# Binder changes at the surface of elongation factor 1-delta

The surface of elongation factor 1-delta covered by this 71-residue helical minibinder combined acidic loops, exposed aromatic side chains and short stretches of strand.

Target sequence: MDIPFQNHECEYGGGEAERIKEQRLQEYAAKKAKKPALIAKSSILLDVKPWDDETDMAKLEECVRSVKVDGLLWGASKLVPVGYGIKKLQINCVVEDDKVGTDLLEEEITKFEDYVQSVDVAAFNKI

Starting binder: GRIERLFYELLYLAERYPYNERVMRIFRLAEKLYLMYVRHERAGEHHEAFREFVAELLENSIRMARRIIAQ

At the start, the binder's second helix paired R22, R25 and K32 with acidic target residues and laid L29 against target W51. The loop after it lay by target Y84, and the third helix ran past target I86, K49 and Q117. Throughout, residues belong to the binder unless marked as the target's.

All structures and outcomes were computed, not measured, with each change judged by how a structure prediction rated the interface. Each design was made from and compared with the baseline, the best design up to that point, and its changes were kept only if it came out ahead.

## The acidic loop and the target Y84 patch

The first design made the change L33M in the second helix, where the leucine only grazed target W51 and I86. It came out ahead in the prediction and became the baseline. The methionine rested against target D52, while E45 lost a backbone hydrogen bond to target Y84. The longer, unbranched side chain probably reached the acidic loop more easily.

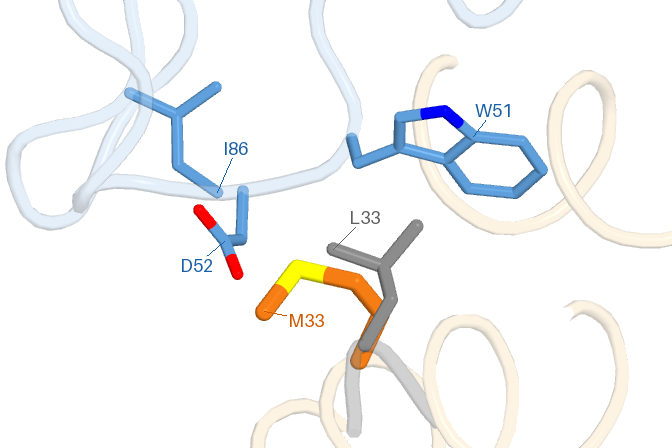
L33M beside target W51, D52 and I86, with the old side chain in gray, the new one in orange and target residues in blue. These views use one predicted model apiece and draw its polar contacts as dashes; the text counts only contacts that most of the models share.

One turn along, M36R replaced a methionine that brushed target Y84 and I86. The calculation was indifferent, and the baseline stood. The arginine formed a salt bridge with target D53, but K32 no longer nestled against target D52 and H47 left target G83. These losses may have offset the new charge pair.

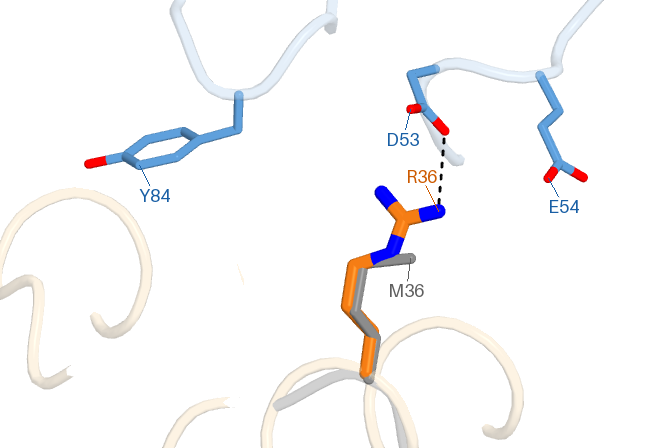
M36R with target D53, E54 and Y84, the old binder laid onto the new pose.

In the third helix, F50D removed a ring that lay against target Y84 and I86, at a residue whose backbone hydrogen-bonded to that of target V82. The change was predicted to be harmless but brought no advantage. The aspartate met target G83 and Y84 and hydrogen-bonded to the latter's backbone. M33 and M36 moved against that tyrosine as H47 withdrew, a rearrangement that apparently compensated for the missing ring.

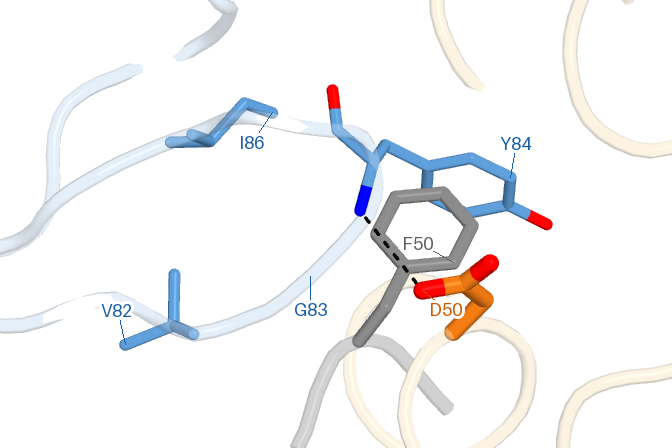
F50D with target V82, G83, Y84 and I86.

## The helical framework and the connecting loop

A65V enlarged a third-helix alanine that had no lasting contact with the target. The calculation favored it, and it joined L33M in the baseline. The valine made no lasting contact either, so the interface does not explain the gain. It may have improved packing within the binder.

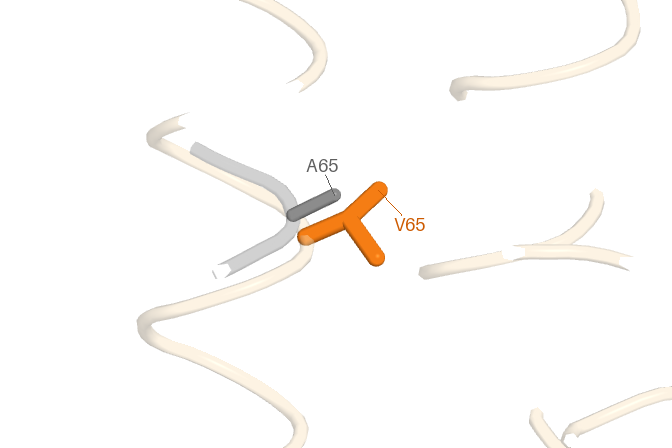
A65V, with no target residue close enough to be drawn.

H47D altered the loop between the second and third helices, where the histidine leaned on target G83 and Y84. This design came out behind. The aspartate kept only the tyrosine contact, A49 lost touch with target V82 and N60 eased away from target Q117, although M64 reached target E113. Extra negative charge may have suited this loop poorly near an acidic target.

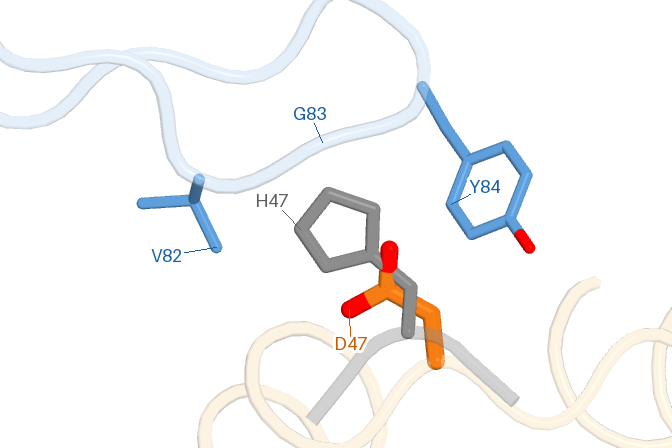
H47D with target V82, G83 and Y84.

F27Y added a hydroxyl to a second-helix ring that did not consistently reach the target. The predicted effect was neutral. The tyrosine also stayed out of the interface, and a new hydrogen bond from R25 to the backbone of target E113 brought no evident benefit.

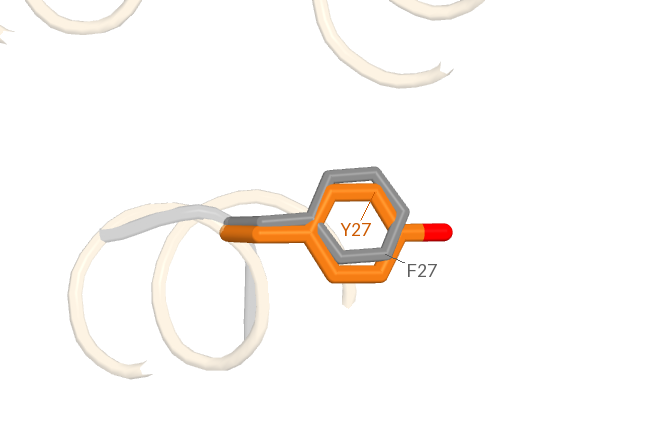
F27Y, with no target residue near enough to show.

## The third helix along target Q117

N60Q lengthened a side chain that sat against target Q117 and hydrogen-bonded to its backbone. The change was predicted to be harmful. The glutamine touched target Q117 and S118 but made no hydrogen bond, suggesting that the extra methylene carried the amide past its partner.

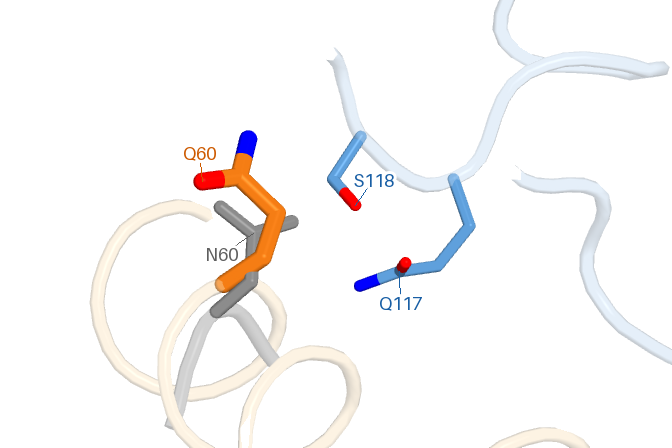
N60Q with target Q117 and S118.

The next design combined Y12R/H47D/E56D/N60T. Y12, in the first helix, had no regular target partner; H47 touched target G83 and Y84; E56 paired with target K49 near the like charge of target D120; and N60 bonded to the backbone of target Q117. The combination drew level with the baseline and was not kept. R12 stayed off the target, D47 touched target Y84, and D56 retained both charged neighbors. T60 hydrogen-bonded to target Q117, though L57 lost its backbone bond there, and M33 reached target I86. Something here seems to have offset H47D, but no one change can be credited.

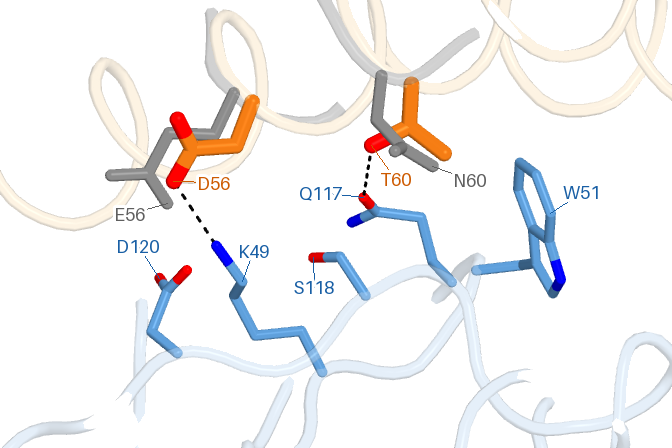
E56D and N60T with target K49, W51, Q117, S118 and D120.

## The connecting loop and the face of the second helix

H47N put a neutral amide in place of the histidine beside target G83 and Y84. The prediction hardly moved. Like aspartate, the asparagine kept only the tyrosine contact, and N60 again eased away from target Q117. The earlier penalty for aspartate therefore probably owed more to its charge than to those lost contacts.

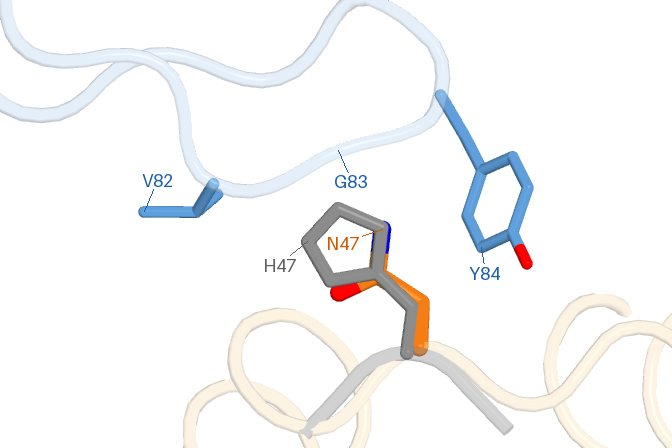
H47N with target V82, G83 and Y84.

P18S/E21A/M33A/H47D changed a loop proline and a second-helix glutamate, neither in regular contact with the target, along with M33 at target D52 and H47 at target G83 and Y84. The calculation disfavored the set. A33 merely skimmed target W51, D47 kept only target Y84, and F50 lost its backbone bond to target V82, although M36 and E45 gained contact with target Y84. Shortening M33 and adding D47 were both plausible causes, but their effects could not be separated.

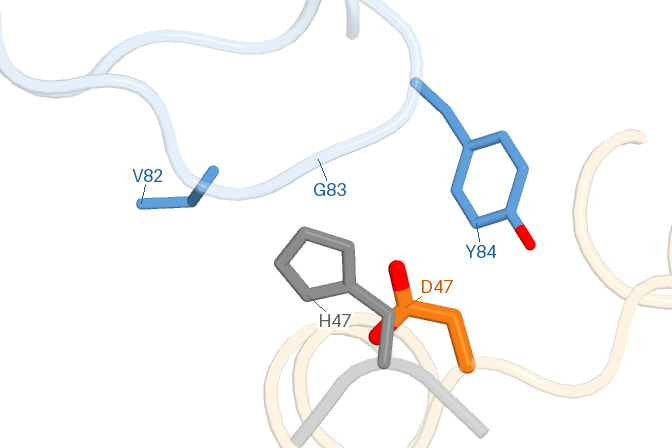
H47D from the combined design, with target V82, G83 and Y84.

R25I/K32R/E45Y/N60G involved several polar sites. R25 had formed a salt bridge with target D114, and K32 with target D52, D53 and E54; E45 had grazed target Y84, and N60 had bonded to target Q117. The design came out far behind, and the prediction could not place it reliably on the target. Removing a salt bridge and a hydrogen bond while putting glycine in a helix could account for this, though no single change can be blamed.

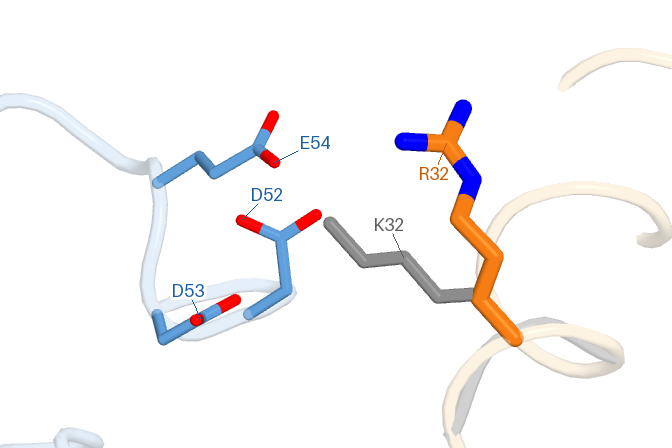
K32R with target D52, D53 and E54, the variant laid onto the earlier design's pose.

## Around target W51 and Y84

L29V shortened the second-helix leucine lying against target W51. It was predicted to be harmful. The valine still touched the tryptophan, but K32 fitted less closely against target D52 and N60 lost its hold on target Q117. A shorter, beta-branched side chain may have shifted the way the whole binder sat.

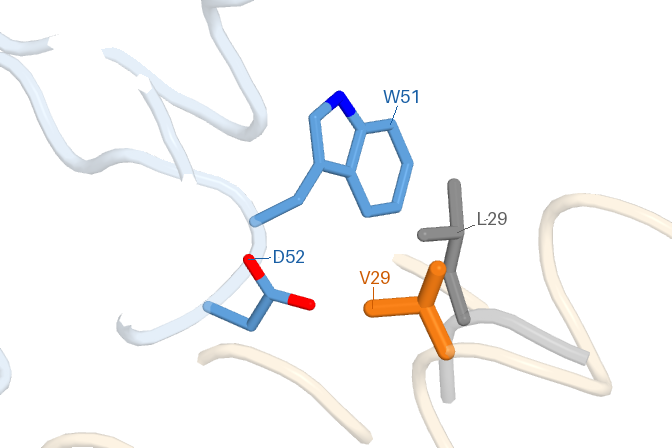
L29V with target W51 and D52.

H47W brought a larger ring to the loop position next to target G83 and Y84. This design fell behind in the prediction. The tryptophan made only glancing contact with target Y84, and H46 took over at target G83. A49 and F50 lost their links to target V82, and K32 its salt bridge to target D53. The loop probably could not house the bulk without moving.

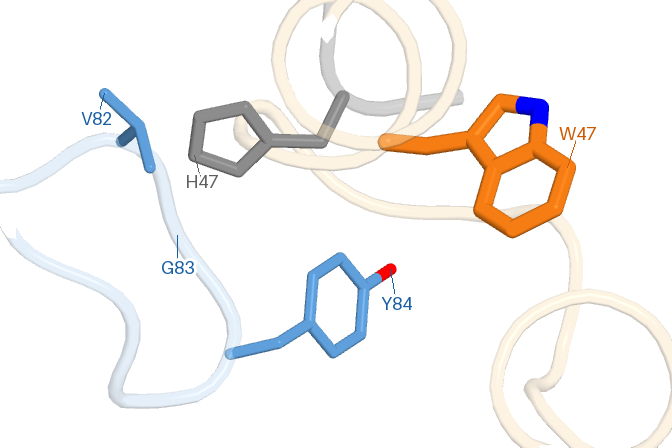
H47W with target V82, G83 and Y84.

F50Y added a hydroxyl to the ring on target Y84 and I86, at the residue backbone-bonded to target V82. The change was disfavored by the calculation. The ring contacts survived, but the backbone bond did not, and K32 loosened at target D52 and D53. Aspartate had given up the same bond without penalty while forming another; tyrosine gained no such replacement, which may explain the difference.

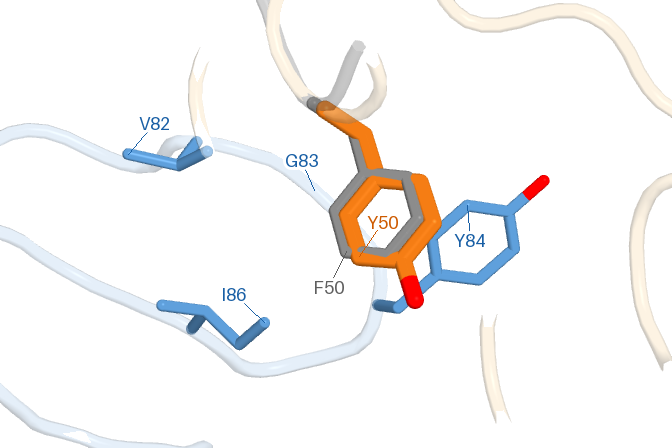
F50Y with target V82, G83, Y84 and I86.

Late in the second helix, H40L replaced a histidine resting on target Y84. The prediction put it behind the baseline. Leucine kept that contact, and M36 and H47 made new ones to the same tyrosine, but contacts with target D53, V82 and G83 were lost. The binder seems to have gathered around the tyrosine at a cost to its fit elsewhere.

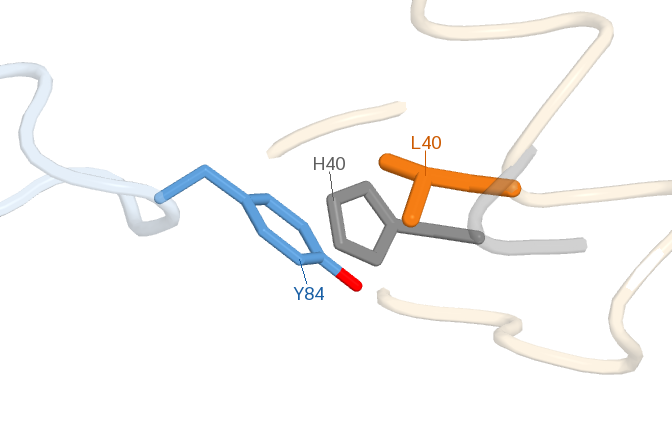
H40L with target Y84.

## Both helices, from the acidic loop to target W51

In M36R/H47D/A55L/E59Q, the old methionine had lightly touched target D53, Y84 and I86, and the histidine had lain on target G83 and Y84. A55 and E59, in the third helix, had no regular target partners. The set was predicted to be helpful, and all four changes entered the baseline. R36 formed a salt bridge with target D53 as K32 gave up its own, N60 gained a hydrogen bond to target Q117, and M64 met target E113. D47, L55 and Q59 made no lasting target contact. Since M36R alone had been neutral and H47D alone harmful, the gain may have come from the third-helix changes or from the combination.

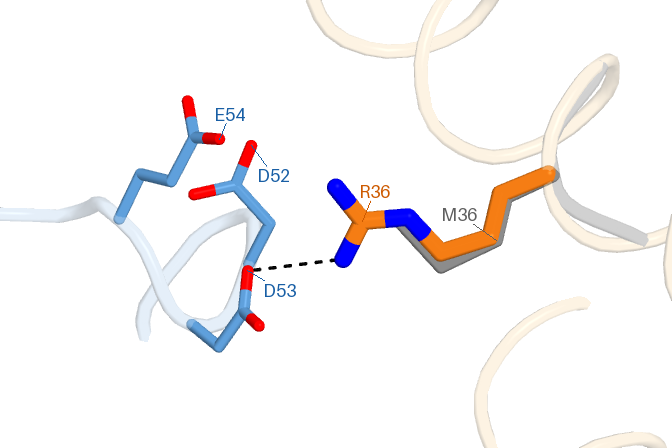
M36R with target D52, D53 and E54, the old binder laid onto the new pose.

F27Y was then tried on this baseline, where the phenylalanine still lay outside the interface. Again the calculation showed no preference. The tyrosine found no stable target partner, consistent with a position where a hydroxyl mattered little.

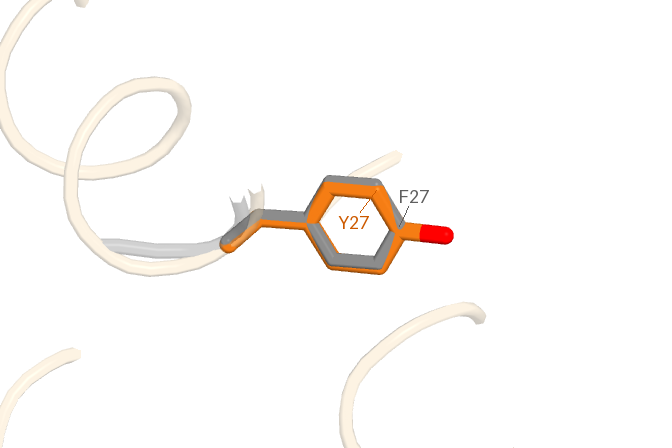
F27Y, with no target residue within drawing range.

S61A removed the hydroxyl from a third-helix serine that just reached target W51. The design came out ahead and became the baseline. The alanine settled against the tryptophan, and I26 gained contact with target W51 and E113. A small nonpolar group probably suited the indole ring better, and alanine's preference for helices may also have helped.

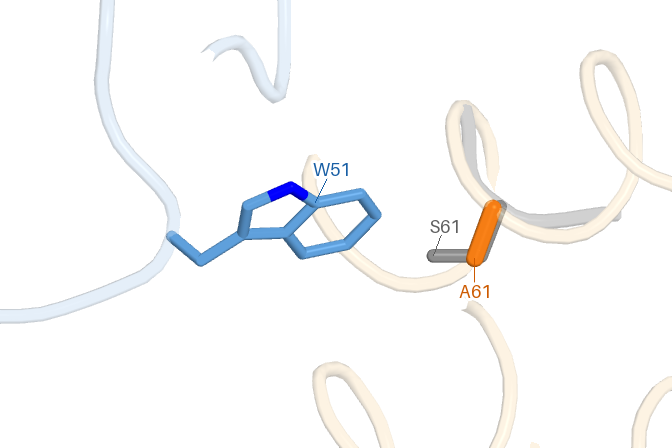
S61A with target W51.

A30F placed a large ring on the second helix, where alanine had only brushed target W51. It was predicted to be very harmful, and no reliable placement of the binder emerged. With no new contacts to inspect, the likeliest inference is that the ring crowded the tryptophan or the binder's own core.

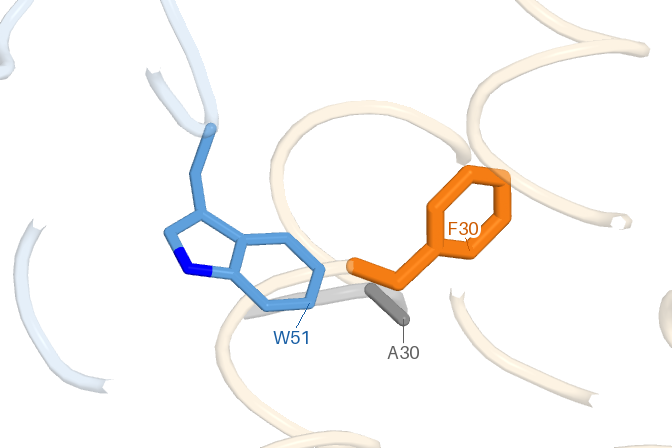
A30F with target W51.

## What the target wants from a binder

The best design carried L33M/M36R/H47D/A55L/E59Q/S61A/A65V. It came out far ahead of the starting binder, with a confidently predicted interface.

Final binder: GRIERLFYELLYLAERYPYNERVMRIFRLAEKMYLRYVRHERAGEHDEAFREFVLELLQNAIRMVRRIIAQ

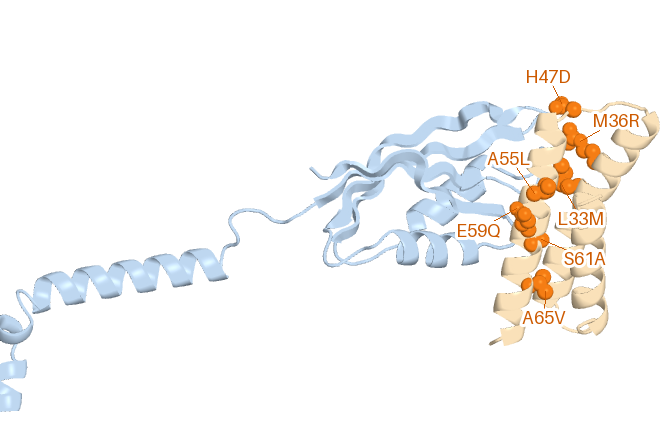
The whole final complex, with the target in pale blue, the binder in pale orange and side chains that differ from the start as orange spheres.

The predictions favor a close nonpolar fit around target W51, supplied here by I26, L29, L57, A61 and M64. Size appears to matter: leucine was preferred to valine at 29, alanine to serine at 61, and alanine by far to phenylalanine at 30. Beside this patch, the favored design met the acidic loops with basic side chains, pairing R22 with target E113, R25 with target D114, K32 with target D52 and E54, and R36 with target D53. Methionine was preferred to leucine at 33, next to target D52.

Along the third helix, F50 and F53 covered the patch formed by target Y84 and I86, although aspartate was tolerated at 50, and E56 paired with target K49. The predictions favor a short polar side chain at 60 that can hydrogen-bond to target Q117, and valine over alanine at 65, away from the interface.

The calculations argue against glutamine at 60, tyrosine at 50, leucine at 40 and tryptophan at 47, and against replacing several polar anchors at once. Aspartate at 47 was disfavored alone, so its presence in the best design does not recommend it without the changes that accompanied it.